# Shaping a nanobody against an ABM domain protein

The target was an ABM domain-containing protein from Pseudomonadota, and the sequence used may represent a single domain of it. Its binding site was a largely helical surface, bordered by loop and strand, where hydrophobic side chains lay among polar and charged ones.

Target sequence: MTLKLIAEDFIQPEHLNAVLPLYQELVEKTRSESGCIAYDLYHDHKQKGHFVFIEEWMSREALDLHVQSEHFQRLVPLIDQYQIQAGRFTHLHRFEVLLSNKE

Starting nanobody: QVQLVESGGGMVQPGGSLRLSCAASGFTFSERPMSWVRRAPGKGPEWVSTIGTSGGSTNYADSVKGRFTISRDNAKNTLYLQMNSLKPEDTALYYCAALEAYSFIFHWGQGTQVTVSS

Predicted starting complex, target first:
Amino acid sequence: MTLKLIAEDFIQPEHLNAVLPLYQELVEKTRSESGCIAYDLYHDHKQKGHFVFIEEWMSREALDLHVQSEHFQRLVPLIDQYQIQAGRFTHLHRFEVLLSNKE
Amino acid sequence: QVQLVESGGGMVQPGGSLRLSCAASGFTFSERPMSWVRRAPGKGPEWVSTIGTSGGSTNYADSVKGRFTISRDNAKNTLYLQMNSLKPEDTALYYCAALEAYSFIFHWGQGTQVTVSS
């Protein structure tokens, strides 16, 4: 039912100061979307500029609304201008849960 | 393959006007929101404006509100930016952008230069 996603960005390390505020606003506004269950951003401590989003959405419709939102349409192209290479996007709903700590 | 080609840039005096165009091919243009982003000399990218698929939903950066108008012609697969009351601060390379929604990959043109100087 819910969609779980992993998104990875590869940002030019010399531009982190410019990108971090964009990420901060993106995360804050995305978490306010009614269809957003989780939207967490991590920075790889062993690879500067490698960022991972761990996301959970109530439905495909919720994710579609996110992509059409003002904050996505404004902020994500700016972040994209700083990428070294294309990001990576993994849909976890393609995988069955094997082991889980959830009830 | 996706192509975005900007045109319509040039040199103008302060207070002048220009209309930028972005010709799109290789995707279903009418199904994608479109954006303008600019890069001024010595500065990072700055979002200018975004337009929704039908053309009714528009948003602008505060620095251009009231002076710039984004529009689209879905029959011609063309995005426009009407720029009025131009200022030296508007000098930049202007790019159009499209998002491929389900892959989150942005497509960019090469940009068109706008120079505003007296």

All structures and binding outcomes here were computed, and none was tested by experiment. Residues are numbered sequentially along each chain, without an antibody numbering scheme.

At the start, the binder's CDR3 loop rested L99, F104 and F106 against the target, while P33 in CDR1 and T50 in CDR2 met target Q73. Framework residues R39, P45, W47 and W108 lined the target's helical stretch from R74 to Y82. A script chose the substitutions, and each trial was built on the running best and compared with it.

## CDR3 and the helical face

Trial 1 made L99K in CDR3, replacing a leucine that lay against target F72. Predicted affinity was lower, and the starting design stayed in place. The variant could not be placed reliably on the target, but a charged lysine was probably a poor substitute for leucine beside an aromatic ring.

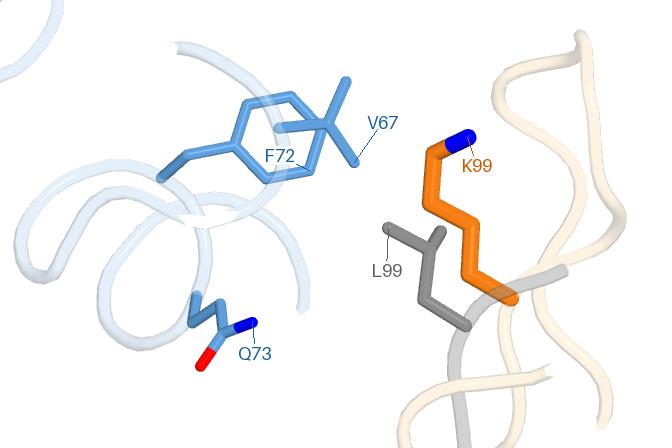
L99K beside target V67, F72 and Q73, with the old side chain in gray, the new one in orange and target residues in blue. In every panel, a dashed line is a polar contact in that particular model; only those that persist from model to model count as bonds in the text.

In trial 2, F106S removed a CDR3 ring that covered target V76, P77 and D80. The substitution was predicted to be harmless, though it was not kept. The serine hydrogen-bonded to D80 and the binder shifted, so that its W47 and T50 bonded to the backbone of target Q73. These gains may have offset the losses, which included binder L99's contact with F72 and W108's hydrogen bond to D80.

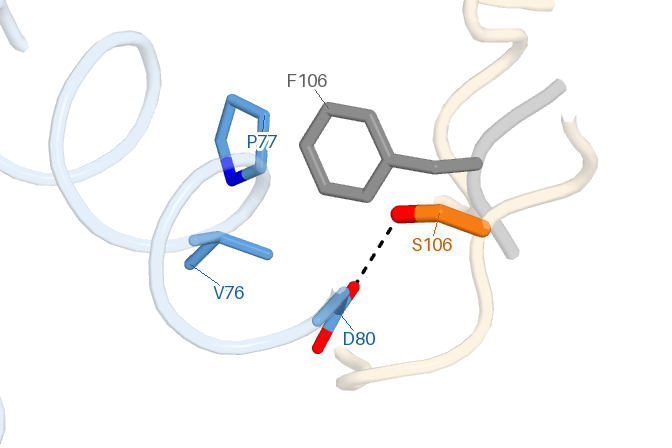
F106S with target V76, P77 and D80.

Trial 3 exchanged the same phenylalanine, on the same patch, through F106M. The modelled interface deteriorated, and no dependable pose emerged. Since polar serine had been tolerated and nonpolar methionine was not, hydrophobicity alone did not seem to govern this position.

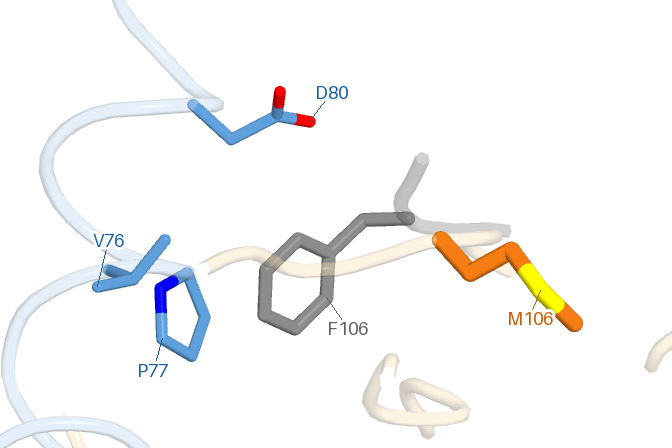
F106M laid onto the earlier pose, near target V76, P77 and D80.

Y102E, in trial 4, replaced a CDR3 tyrosine that only grazed target F89 and H91. This design was predicted to bind more tightly and became the running best. The glutamate found no lasting partner, so direct contacts did not explain the gain. Longer-range attraction to the target's nearby R94 was one possibility.

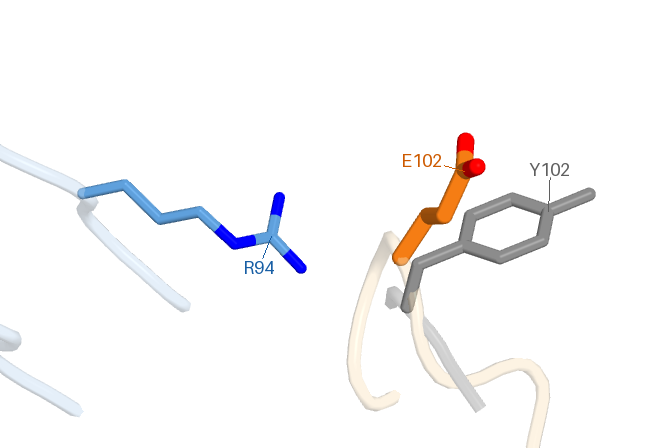
Y102E and target R94.

Trial 5 combined S103G/F106N in CDR3. Binder S103 had no stable contact, whereas F106 still sat on target V76, P77 and D80. Predicted affinity was much lower. Of those partners, the asparagine retained only D80, and the glycine brushed target F89, T90 and H91. The binder shifted, and its W108 lost both packing on P77 and the hydrogen bond to D80. A more flexible loop, the altered packing or both could have been responsible.

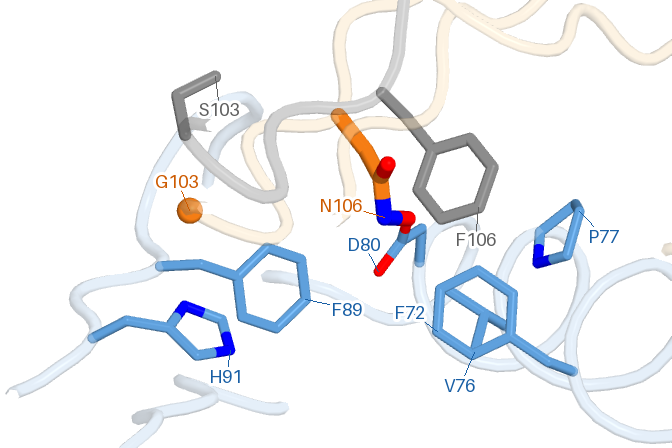
S103G/F106N among target F72, V76, P77, D80, F89 and H91.

Trial 6, S103N/F104Y, changed that serine along with its neighbor, which in this model touched target V67 and F72. Predicted binding was about the same, and the pair was not carried forward. The asparagine skimmed target F89, while the tyrosine lay against F72 and F89. Keeping an aromatic ring probably preserved comparable packing.

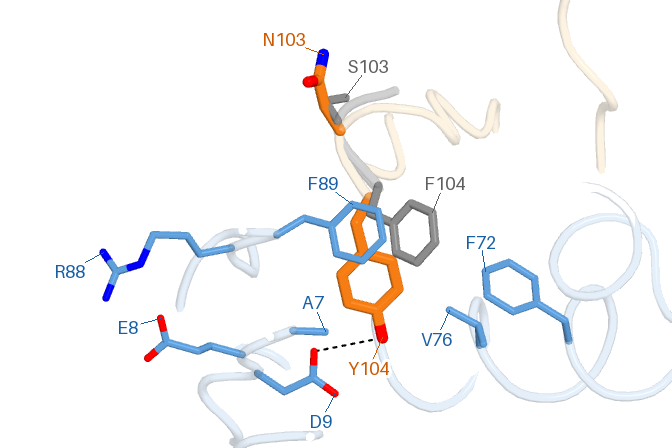
S103N/F104Y with target A7, E8, D9, F72, V76, R88 and F89.

## CDR2, CDR1 and the rim of the site

Trial 7 introduced T50P in CDR2, where the threonine packed against target Q73. It was predicted to destabilize the complex severely, and the binder had no convincing placement. Proline lacks a backbone NH and restricts the chain's geometry, so it may have distorted the strand leading into CDR2.

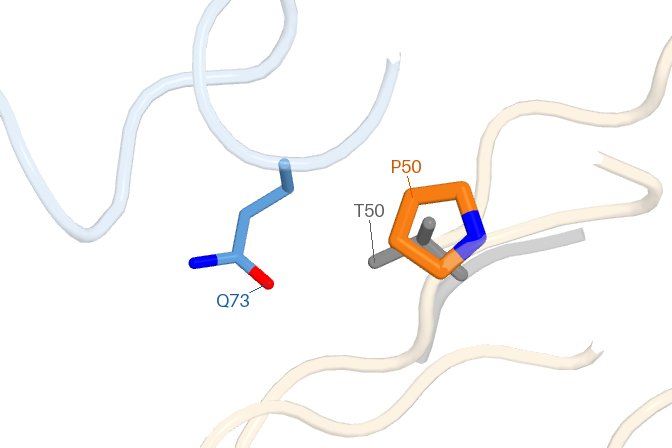
T50P laid onto the earlier pose, beside target Q73.

Further along CDR2, trial 8 made N59S at an asparagine that lightly touched target E70. The variant was predicted to bind more weakly. Serine made no consistent contact, which suggested that the longer amide's reach was useful, although the lost contact had been faint.

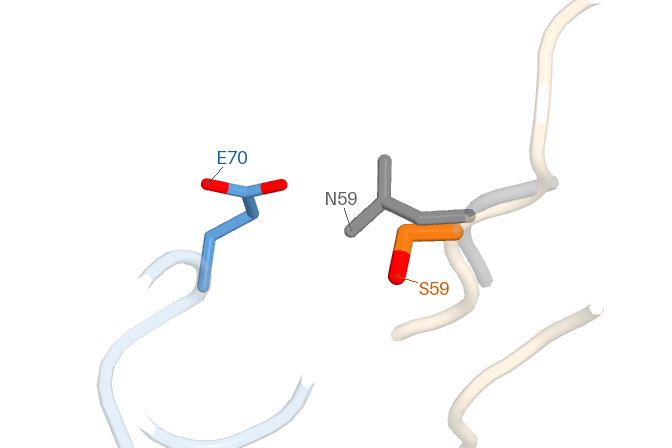
N59S near target E70.

Trial 9 returned to CDR3 with E102Q, at a glutamate with no settled target partner. Predicted affinity was lower, even though the new residue formed a backbone hydrogen bond to target H91. Glutamine is close to glutamate in shape but uncharged. With both it and tyrosine faring worse than glutamate, the negative charge was the likely asset.

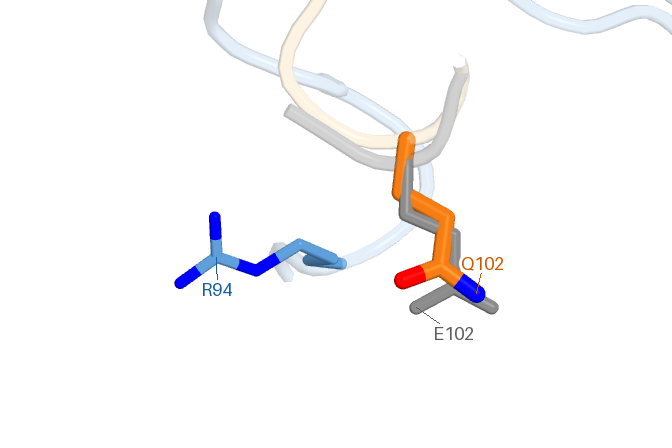
E102Q and target R94.

In trial 10, T50D replaced the CDR2 threonine resting on target Q73. The modelled interface deteriorated sharply, leaving no trustworthy pose to inspect. Aspartate may have been costly to shield from water. Together with the proline result, this suggested a position suited to threonine's small, neutral, strand-favoring side chain.

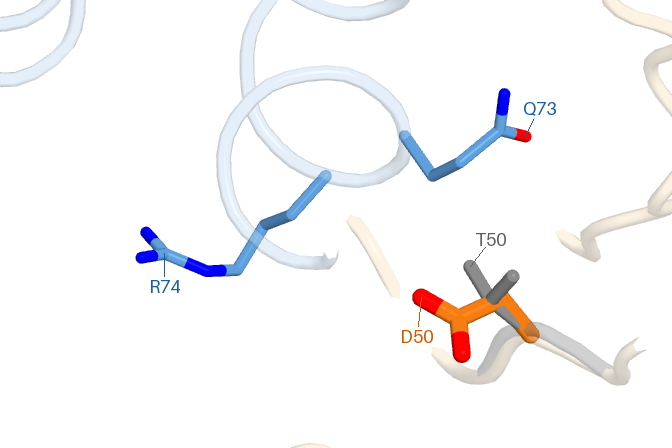
T50D laid onto the earlier pose, near target Q73 and R74.

Trial 11 made G55A at a CDR2 glycine that had no regular contact with the target. The substitution was predicted to be helpful and joined Y102E in the running best. Alanine made no steady contact either, so the interface offered no explanation. It may have limited the loop's flexibility.

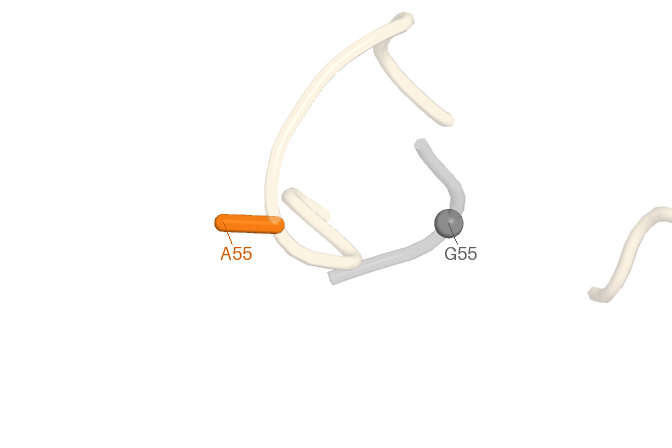
G55A with the old binder laid onto the new pose and no target residue close enough to draw.

Trial 12 paired P33M/G52L, in CDR1 and CDR2 respectively. Neither old residue held a steady contact in the running best. The modelled interface improved, and both substitutions were kept. M33 packed against target F72 and L52 against Q68, while binder W47 gained contact with Q73. The larger nonpolar side chains probably filled space along the helical face, though their separate contributions were unknown.

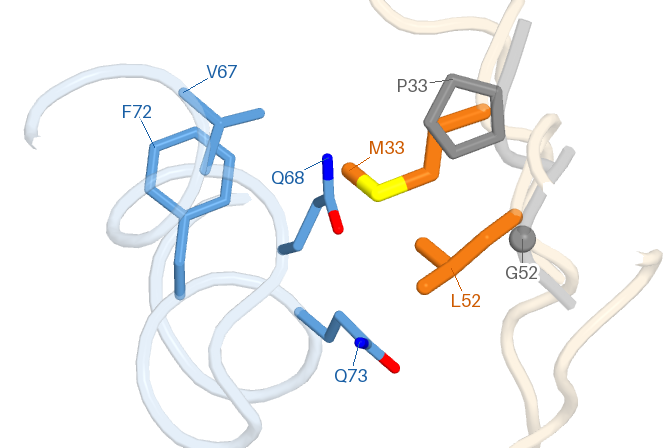
P33M/G52L with target V67, Q68, F72 and Q73.

## Around target V67, Q68 and F89

F104L, in trial 13, replaced the CDR3 ring that now lay on target L63, V67 and F89. Predicted affinity was essentially unchanged, and phenylalanine stayed. Leucine no longer reached L63 but held on to V67 and F89, suggesting that hydrophobic bulk mattered more here than aromaticity.

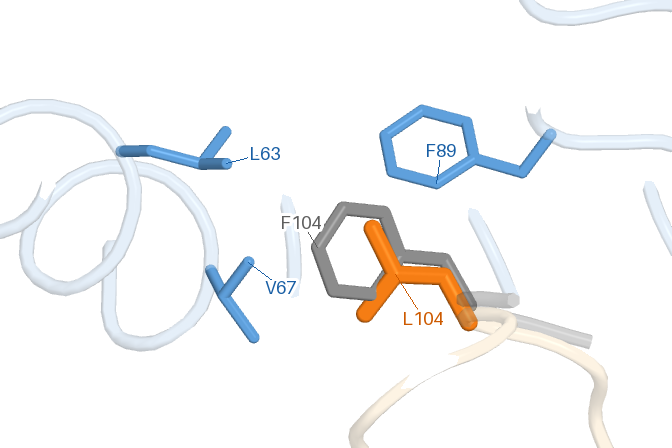
F104L with target L63, V67 and F89.

Trial 14 made S103T at the adjacent serine, which had only a glancing contact with target F89. It was predicted to be harmless and was not adopted. Threonine touched F89 just as lightly, and binder R39 lost a hydrogen bond to the backbone of target Q81. The added methyl group apparently had little to do at this peripheral position.

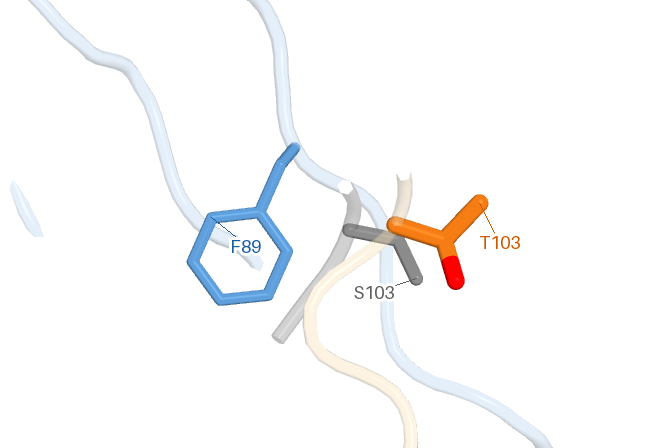
S103T beside target F89.

In trial 15, L52Y changed the CDR2 leucine lying against target Q68. The substitution was predicted to be harmful. Tyrosine also packed on Q68, so the contacts did not account for the difference. Its larger, rigid ring may have fitted less comfortably than leucine.

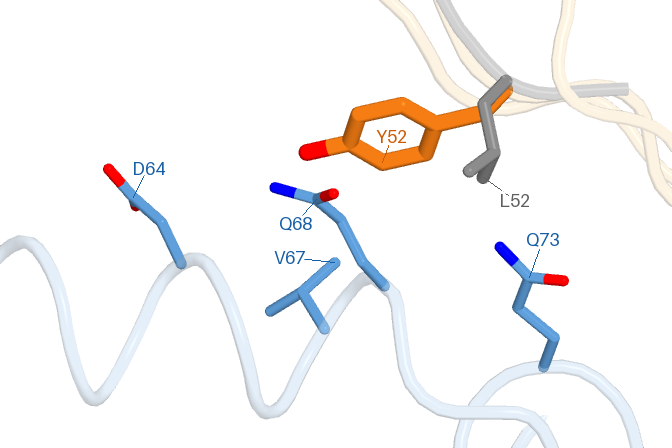
L52Y with target D64, V67, Q68 and Q73.

## Target D80 and the loop beyond it

Trial 16 made F106R, replacing the CDR3 ring over target V76, P77 and D80. The design was predicted to bind far more weakly. Arginine formed salt bridges with target D9 and D80 but gave up V76 and P77. Despite some new packing elsewhere, binder F104 lost target V67, W108 lost P77, and R39 lost its bond to the Q81 backbone. The charge pairs apparently could not repay the disruption around them.

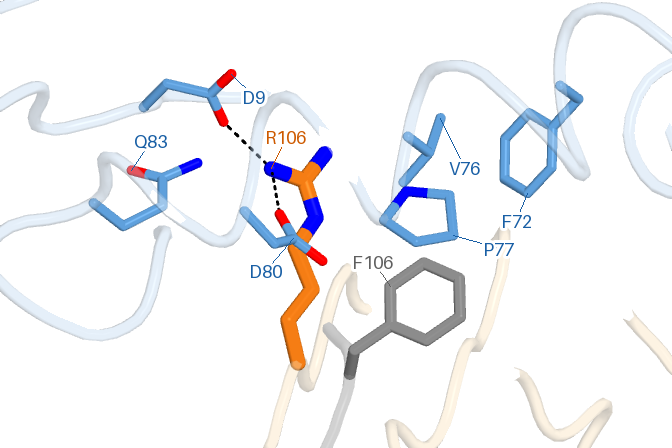
F106R among target D9, F72, V76, P77, D80 and Q83.

Trial 17 brought A101Q/S103T/I105R into CDR3. Beforehand, A101 had no stable partner, S103 grazed target F89, and I105 rested on target A86. The combination was predicted to stabilize the complex and became the running best.

R105 formed a salt bridge with target D80 and hydrogen bonds to T90 and the backbone of F89, packing against these residues and Q83. Q101 only brushed target R94, as T103 did T90 and L92. Binder F104 traded F89 for F72 and L92, and the F106 backbone gained a hydrogen bond to D80. The arginine's network was a plausible source of the gain, especially as S103T alone had been neutral, but neither I105R nor A101Q was tested separately.

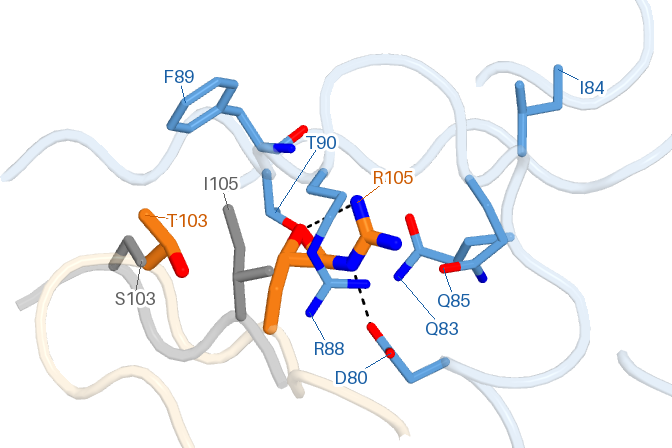
I105R and S103T with target D80, Q83, I84, Q85, R88, F89 and T90.

Trial 18 applied L52G/F104P/R105V. Binder L52 had touched target Q68, F104 had covered L63, V67, F72 and L92, and R105 had engaged D80 and the loop beyond. Predicted affinity was far lower, and the running best stood. Glycine lost Q68, proline touched F72 and F89, and valine kept only F89. The backbone bond from binder F106 to D80 also disappeared. Lost packing, lost polar bonds and a constrained loop could all have contributed.

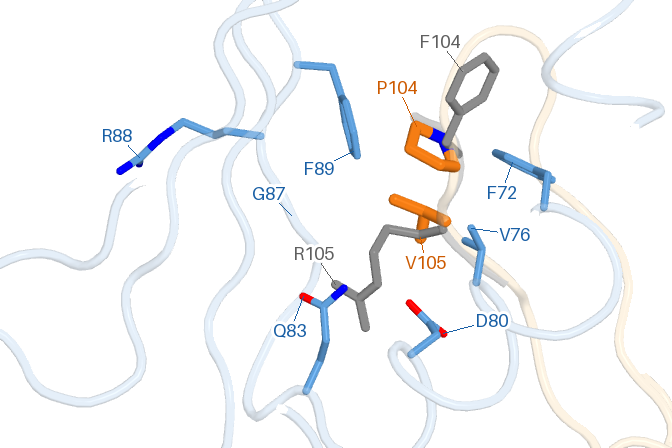
R105V and F104P with target F72, V76, D80, Q83, G87, R88 and F89.

## The whole interface

The best design overall came from trial 17 and carried P33M/G52L/G55A/A101Q/Y102E/S103T/I105R. Its interface was modelled with confidence, and its predicted affinity was much higher than that of the starting nanobody.

Final nanobody: QVQLVESGGGMVQPGGSLRLSCAASGFTFSERMMSWVRRAPGKGPEWVSTILTSAGSTNYADSVKGRFTISRDNAKNTLYLQMNSLKPEDTALYYCAALEQETFRFHWGQGTQVTVSS

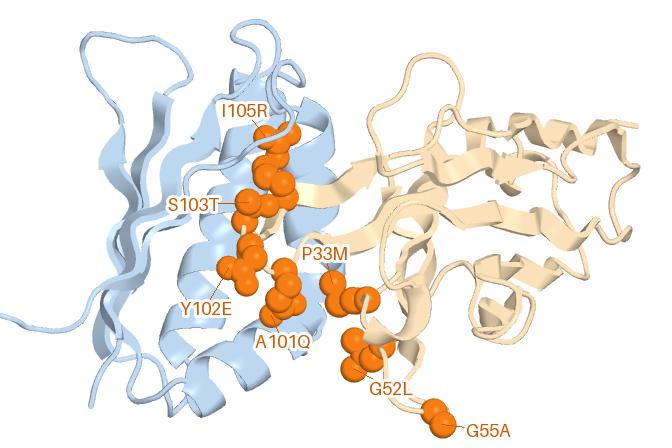
The final complex, with the target in pale blue, the binder in pale orange and side chains that differ from the start as orange spheres.

The predictions favored nonpolar coverage of the target's helical face. Binder M33 and L99 met F72, L52 met Q68, and F104 spanned L63, V67, F72 and L92. Position 104 accepted other bulky side chains, namely leucine and, in a paired substitution, tyrosine. T50 suited the spot beside target Q73, and F106 covered V76, P77 and D80. The unchanged framework supplied packing and hydrogen bonds through R39, P45, W47 and W108.

Charge was favored in particular places. Binder position 102 preferred glutamate, which formed a salt bridge with target R94 in the final model. Arginine at 105, as part of a combination, reached target D80 and the adjoining loop while leaving the F106 ring in place.

The predictions argued against lysine at binder position 99, proline or aspartate at 50, tyrosine at 52, serine at 59, and trimming 52, 104 and 105 together. At 106, methionine and arginine were disfavored, as was asparagine alongside S103G, and only serine was tolerated, with a shifted pose. Overall, the models favored a binder that kept its packing on the helices intact and added complementary charges beside it.